The site on this target, a two-component system response regulator from Bacteroidales, posed a problem of mixed chemistry. A helix and nearby loops presented greasy side chains among charged and polar ones, and an 84-residue minibinder had to accommodate both.

Target sequence: MTRPGTIVVVDDNKGVLTALQMLLKDRFRKIVLLSSPASLTATIREEKPDVLLLDMNFSTGINTGNEGLFWLREVKKKQPELPVVLFTAYADIDLAVRGIKEGAADFIVKPWENAKLVKTVEDAVASARTGRGKRKTCRMPPQRRECTGERAKR

Starting binder: SRRERLAREVRALLIEAFEENGYEREARQARRVRVEGITREEIHQLRDLAVRFFVLAAQPENERLYERYGDALGRLVQELLRRQ

A model of the two together, with the target as the first chain:
């Protein structure tokens, strides 16, 4: 059975990139690995991926986690239909929840369980393929007030 | 066979890496993988353990773990997973 899908991954950790290549190689048509977000926009335009896997924490950043949210916003601005799945450390789950509120499709906590990661990515690819032709209804996820540290944003 | 030799090398590296860093459960799992007469199932078990290694090696306190084992393990597992 052929698995469709081109996946772009952005993570500055070589081990994570190696792990994802090993795990996803024969499940999808193509995996593109980026060790930094520098060429992310060009890569998305060129490869037209079905899913972006985006690390929340680039270890060189001054505002860890904020770089992930920044790139999520940039990607959704240019490619609102592209599902973005966030990678996060357990300590940064609050940042991942913020990413979901800002349009990410899902998140994966490192270290992951392999089967769960594969299913999350497969579901995101499947959603991209069906939703792209007839935009999923503009259904807002239920609002949660547990994350009260946020201010109103415009 | 070549695949069995690769699998044995992968298993040995995983055992050494996990043991040296206190991951006894993972080392034990690696020891259980049968490499003689290896099938796709055992190859996937080694792949999954290698994935676990890289995820653990990505943690800040394990930077030396990646430096010592990461390149060799990655290369061997990639070759092991190659269609043959």
């Amino acid at each position: 059975m052929t698995r469709p899908g081109t996946i772009v991954v952005v993570d500055d950790n070589k081990g994570v990139l190696t792990a994802l290549q090993m795990l996803l190689k024969d499940r999808f048509r193509k995996i593109v690995l980026l060790s930094s977000p520098a060429s992310l926009t060009a890569t998305i335009r060129e490869e037209k991926p079905d899913v972006l896997l985006l690390d929340m924490n680039f270890s060189t950043g001054i505002n860890t986690g904020n770089e992930g949210l920044f790139w999520l916003r940039e990607v959704k601005k240019k490619q609102p239909e592209l599902p973005v799945v966030l990678f996060t450390a357990y300590a940064d789950i609050d940042l991942a929840v913020r990413g979901i509120k800002e349009g990410a499709a899902d998140f994966i906590v490192k270290p992951w369980e392999n089967a769960k990661l594969v299913k999350t990515v497969e579901d995101a690819v499947a959603s991209a393929r069906t939703g792209r032709g007839k935009r999923k209804t503009c259904r807002m996820p239920p609002q949660r007030r547990e994350c009260t540290g946020e201010r109103a944003k415009r | 066979s070549r695949r069995e030799r690769l699998a044995r090398e992968v298993r040995a590296l995983l055992i050494e890496a996990f043991e040296e860093n206190g991951y006894e459960r993972e080392a034990r799992q690696a020891r259980r993988v049968r490499v003689e007469g290896i099938t796709r199932e055992e190859i996937h078990q080694l792949r999954d353990l290698a994935v676990r290694f890289f995820v653990l090696a990505a943690q800040p306190e394990n930077e030396r773990l990646y430096e010592r084992y990461g390149d060799a393990l990655g290369r061997l597992v990639q070759e092991l997973l190659r269609r043959q």

All structures and binding changes described here were computed, and none was measured in the lab.

At the start, binder helices 3 and 4 lay across the target helix bearing Gly15, Thr18, Ala19 and Met22, with helix 3 also reaching target Pro111 and Trp112. Each candidate was compared with the parent sequence, the best design up to that point.

The first candidate combined R25E in binder helix 2 with Q78F in helix 4, where neither original residue kept a hold on the target. The pair seemed to enhance predicted affinity, and both edits entered the parent sequence. Glu25 stayed out of contact, while Phe78 settled against target Gln21 and Met22. A ring covering the methionine was the likelier source of the gain, though neither edit was tested alone.

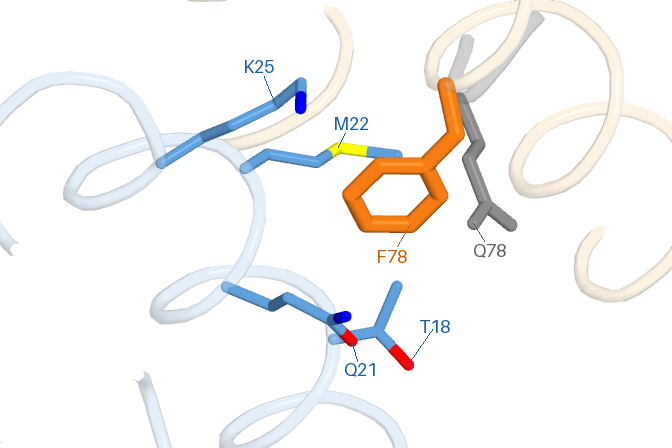
Q78F beside target Thr18, Gln21, Met22 and Lys25, with the old side chain gray, the new one orange and target residues blue. Dashes in these pictures mark polar contacts in a single prediction; a bond that most other predictions lack is treated as absent in the text.

V55S and Y66K replaced a helix 3 valine resting on target Pro111 and Trp112 and a helix 4 tyrosine covering target Lys14 and Gly15. The modelled interface bound far worse. Neither new residue kept a stable contact, so lost packing at either position could have been responsible.

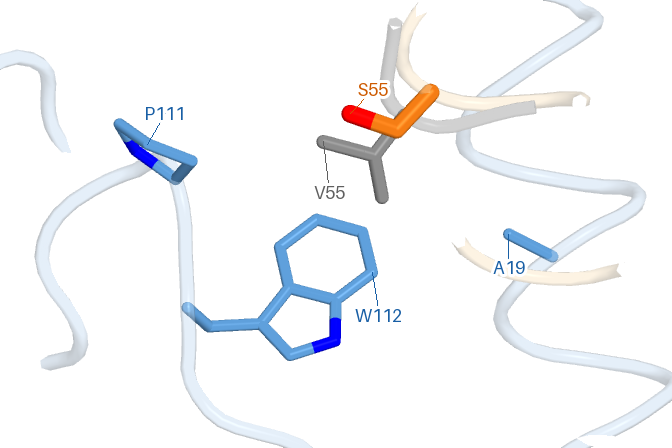
V55S with target Ala19, Pro111 and Trp112.

D48E lengthened a helix 3 aspartate that grazed target Leu23 and Asn114, while Y66V removed the ring over target Lys14 and Gly15. Predicted engagement waned sharply. Glu48 lay against target Asn114 and hydrogen-bonded to it, but Val66 fell out of contact. The new polar bonds apparently could not make up for the missing tyrosine.

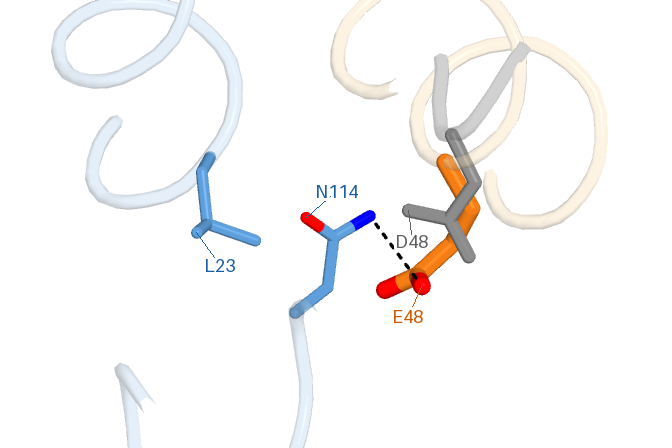
D48E with target Leu23 and Asn114.

G74R and F78R altered helix 4, where the glycine had brushed target Met22 and the phenylalanine had covered Gln21 and Met22. With these in place, the target was predicted to be engaged far worse than by the parent sequence. The binder could not be placed reliably, although two long cations would plausibly suit the methionine's surroundings poorly.

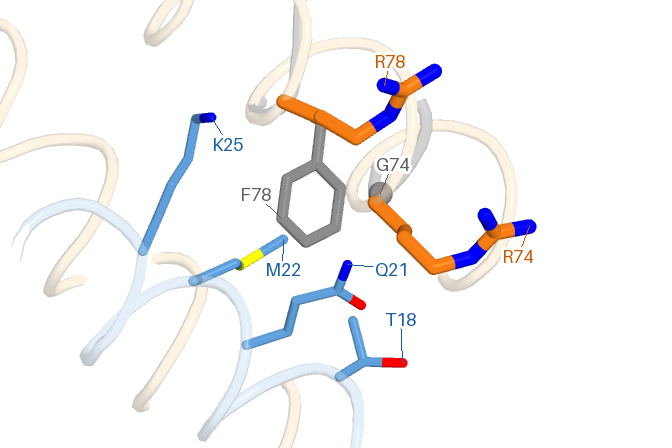
F78R and G74R laid onto the parent's pose, with target Thr18, Gln21, Met22 and Lys25.

V55Y enlarged the valine on target Pro111 and Trp112, and L81D replaced a helix 4 leucine lying against target Lys25. So edited, the binder was expected to bind much less strongly. Tyr55 kept the valine's partners and added target Lys110, and binder Phe78 reached target Lys25. Asp81 formed a salt bridge with that lysine but sat near target Asp26, so repulsion or the tyrosine's bulk may have outweighed the added contacts.

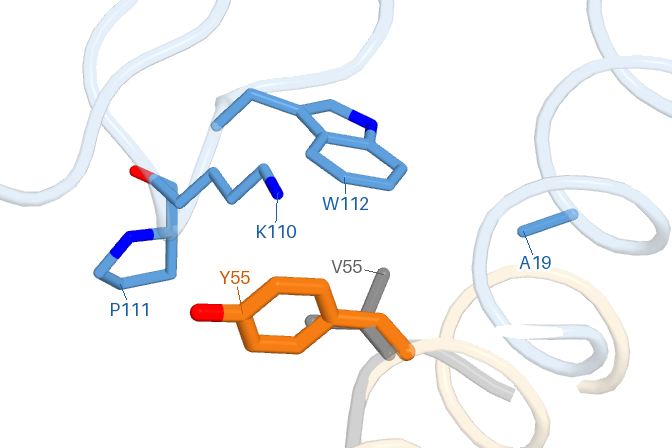
V55Y with target Ala19, Lys110, Pro111 and Trp112.

V51T changed a helix 3 valine nestled among target Ala19, Met22, Leu23 and Asn114, and Y66K again replaced the tyrosine on target Lys14 and Gly15. Carrying both, the binder formed a far weaker predicted interaction, with no dependable pose. A hydroxyl in a greasy hollow and a lysine facing a lysine were both plausible liabilities.

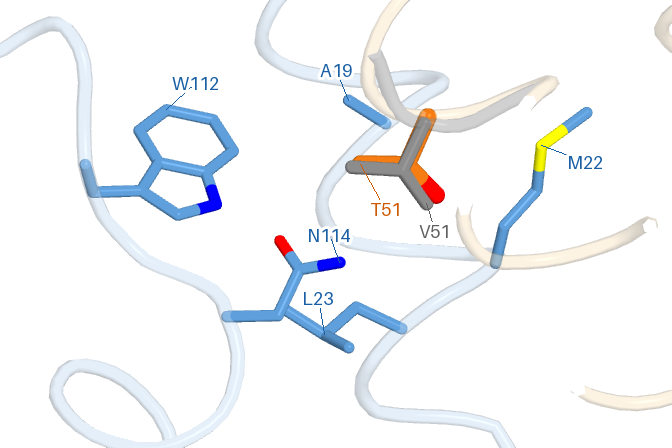
V51T laid onto the parent's pose, with target Ala19, Met22, Leu23, Trp112 and Asn114.

Q59L changed a binder loop glutamine with no lasting target contact, and G74A added a methyl where glycine had skimmed target Met22. Together they seemed to enhance computed affinity, and both were carried forward. Leu59 rested on target Pro111 and Ala74 lightly met target Thr18 and Met22, although binder Ala58 lost its backbone hydrogen bond to target Asn13. Extra nonpolar cover, a steadier helix 4, or both could explain the gain.

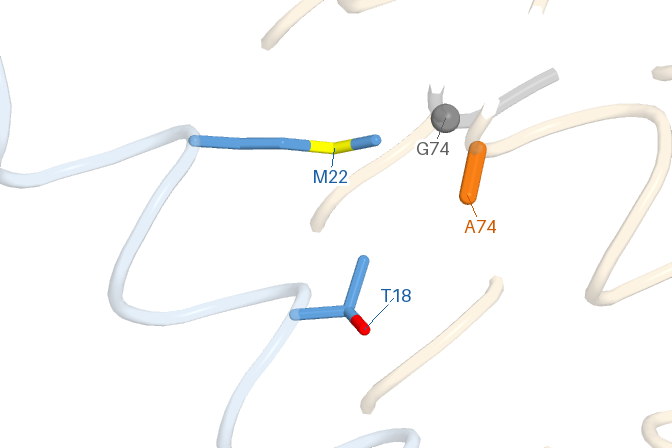
G74A with target Thr18 and Met22.

V55S returned, shrinking the valine on target Pro111 and Trp112, now alongside R64H at a helix 4 position without target contacts. The modelled interface bound about the same, and the parent sequence was retained. Ser55 kept both partners and His64 found none, while binder Leu56 gained target Pro111 and binder Ala50 lost target Met22. This suggested that Y66K had driven the earlier loss with V55S, though the newly acquired Leu59 might also have cushioned the serine.

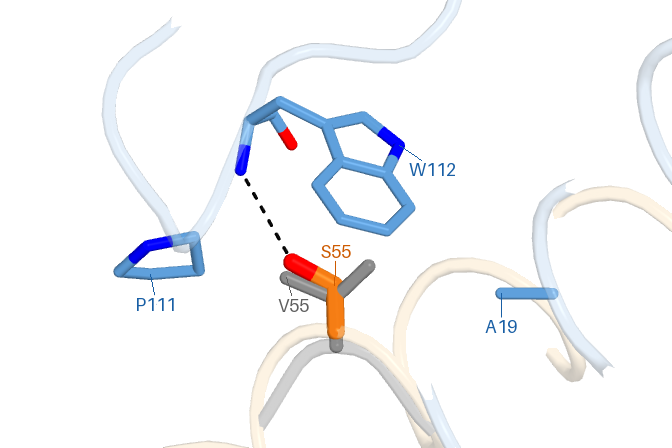
V55S with target Ala19, Pro111 and Trp112.

A50L and R52N fell in helix 3, where the alanine sat against target Met22 and the arginine grazed target Pro111 and Trp112. Computed engagement dropped steeply, and no trustworthy pose emerged. Leucine may have crowded the methionine, but the arginine's loss could not be excluded as the cause.

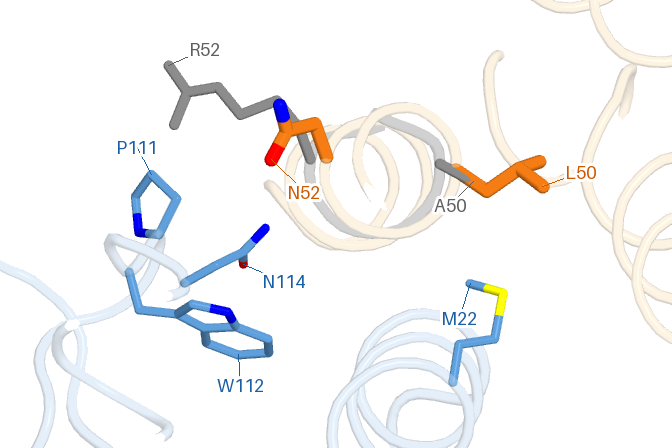
A50L and R52N with target Met22, Pro111, Trp112 and Asn114.

A50S and L59Y put hydroxyl-bearing residues where alanine had met target Met22 and leucine had met target Pro111. With these edits, the target was predicted to be engaged worse than by the parent sequence. Both contacts survived, and binder Ala58 regained its backbone bond to target Asn13, so the contacts did not explain the decline.

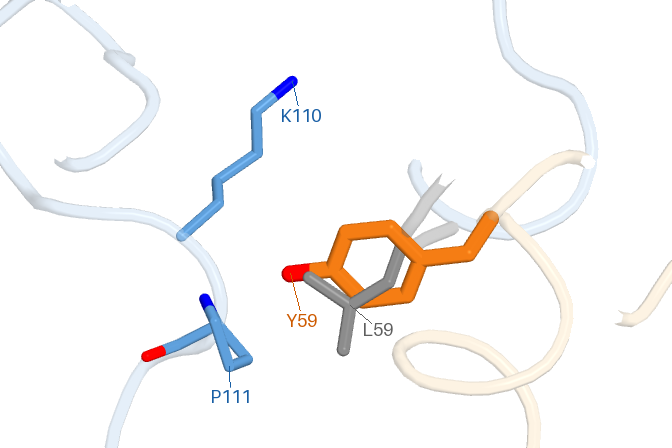
L59Y with target Lys110 and Pro111.

R47Y replaced a helix 3 arginine lying along target Met22, and L81M replaced a leucine now only just reaching target Lys25. This binder was expected to bind much less strongly. Its position on the target was uncertain, leaving no contacts to show which edit was responsible.

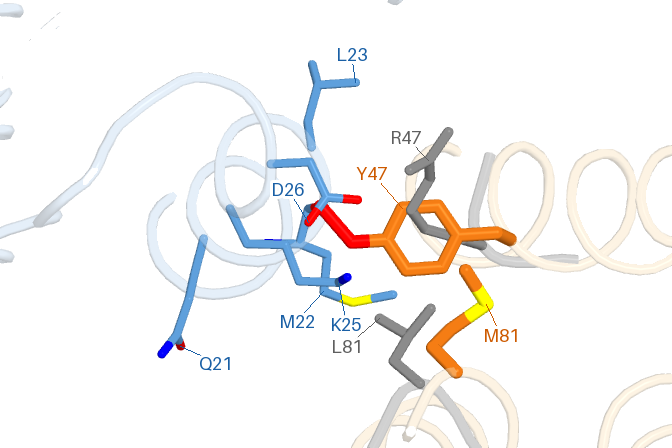
R47Y and L81M with target Gln21, Met22, Leu23, Lys25 and Asp26.

D48S shortened the aspartate, which by now made a backbone hydrogen bond with target Asn114, and A58Y enlarged an alanine at the fringe of target Asn13 and Val16. Carrying these, the binder formed a weaker computed interaction than the parent sequence. Tyr58 spread over target Asn13, Val16 and Lys110, while Ser48 only brushed Asn114. The broader coverage perhaps failed to repay the lost bond, or brought strain of its own.

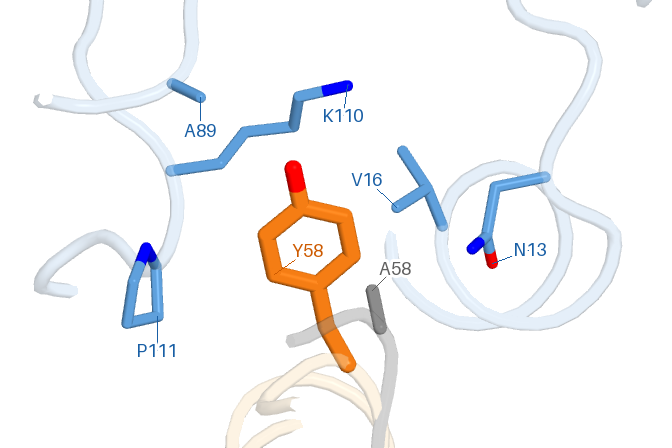
A58Y with target Asn13, Val16, Ala89, Lys110 and Pro111.

D48Q changed the same partner of target Asn114, and V51W replaced the valine enclosed by target Ala19, Met22, Leu23, Trp112 and Asn114. The pair seemed to diminish predicted affinity greatly. No reliable pose was found, and an indole was probably too large for a hollow that valine filled.

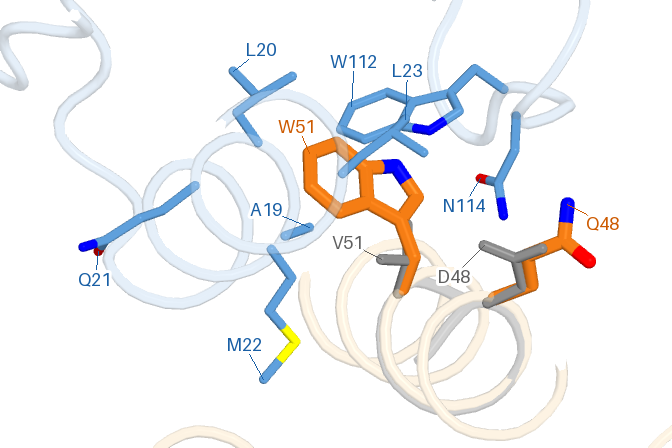
V51W and D48Q laid onto the parent's pose, with target Ala19, Leu20, Gln21, Met22, Leu23, Trp112 and Asn114.

V55D put an acid in place of the valine on target Pro111 and Trp112, and A74L enlarged the alanine just touching target Thr18 and Met22. The modelled interface bound far worse and had no well-defined arrangement. Charge against nonpolar rings or crowding at position 74 could each have been the reason.

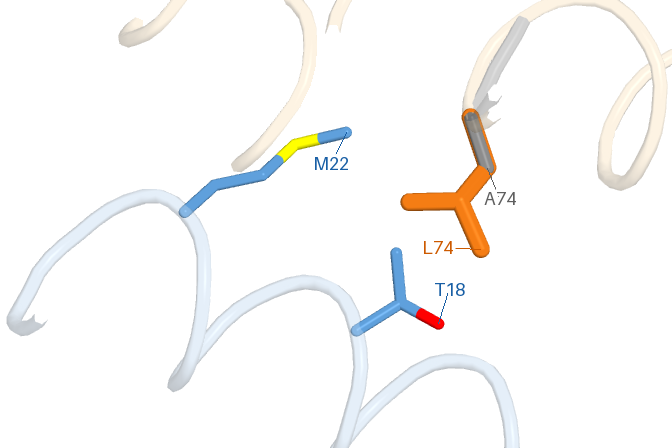
A74L laid onto the parent's pose, with target Thr18 and Met22.

F54Y added a hydroxyl to the helix 3 ring spanning target Gly15, Thr18, Ala19 and Met22, while F78S removed the ring on target Thr18, Gln21 and Met22. Predicted engagement waned. Tyr54 kept the same partners, but Ser78 held none and binder Ala50 slipped off target Met22. Uncovering the methionine was the more evident cost.

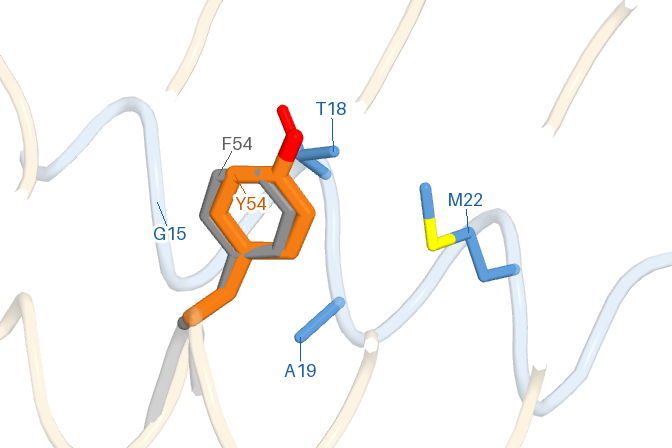
F54Y with target Gly15, Thr18, Ala19 and Met22.

A74G took away the methyl near target Thr18 and Met22, and F78R replaced the ring lying on those residues and Gln21. With both in place, the target was engaged far worse in the model. Gly74 only skimmed target Met22, and Arg78 made no lasting contact. Glycine had been tolerated in earlier parent sequences, which pointed toward the phenylalanine's replacement as the larger penalty.

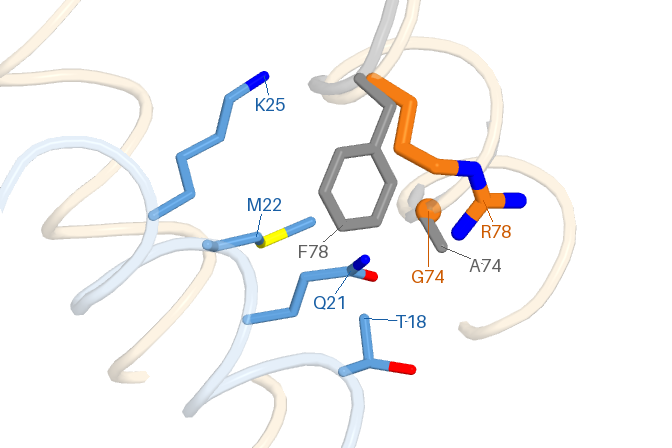
F78R and A74G with target Thr18, Gln21, Met22 and Lys25.

V51T and F54S changed the valine seated between target Ala19, Met22, Leu23, Trp112 and Asn114 and the ring stretching from target Gly15 to Met22. The resulting binder was expected to bind much less strongly. Thr51 retained only target Ala19, and Ser54 only Gly15 and Ala19. Hydrogen bonds appeared from binder Ala58, Tyr66 and Gln84 to target Asn13, Thr18 and Asp26, respectively, but apparently could not replace the nonpolar core.

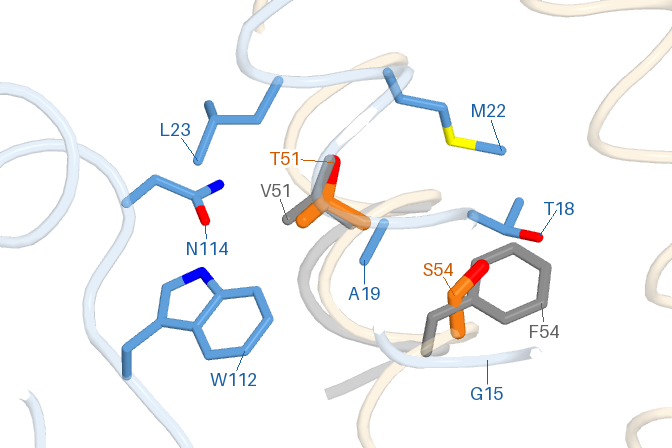
V51T and F54S with target Gly15, Thr18, Ala19, Met22, Leu23, Trp112 and Asn114.

The best design overall carried R25E, Q59L, G74A and Q78F. It was predicted to bind far better than the starting binder, through a confidently modelled interface.

Final binder: SRRERLAREVRALLIEAFEENGYEEEARQARRVRVEGITREEIHQLRDLAVRFFVLAALPENERLYERYGDALARLVFELLRRQ

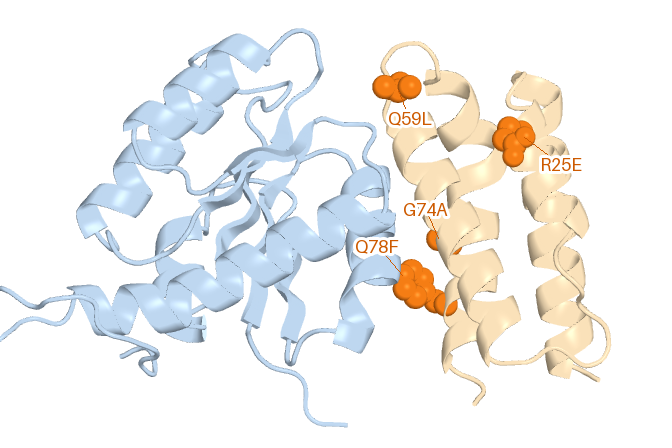
The final complex, with the target pale blue, the binder pale orange and side chains that differ from the start as orange spheres.

Since edits always came in pairs, the preferences at single positions remained inferences. The predictions favored close nonpolar cover around target Met22, supplied by a compact Val51 in the hollow, aromatic rings at binder positions 54 and 78, and support from Ala50, Val77 and the stem of Arg47. They favored Tyr66 over target Lys14 and Gly15, a small residue at binder position 74, and Leu59 on target Pro111, beside which position 55 accepted valine or, in one setting, serine. At the rim, binder Asp48 made a backbone hydrogen bond with target Asn114, and binder Asp71 formed a salt bridge with target Lys14. The predictions argued against bulk at binder positions 50, 51 and 74, a polar residue at 51, charge at 55, 66, 78 or 81, and giving up nonpolar packing in exchange for extra hydrogen bonds.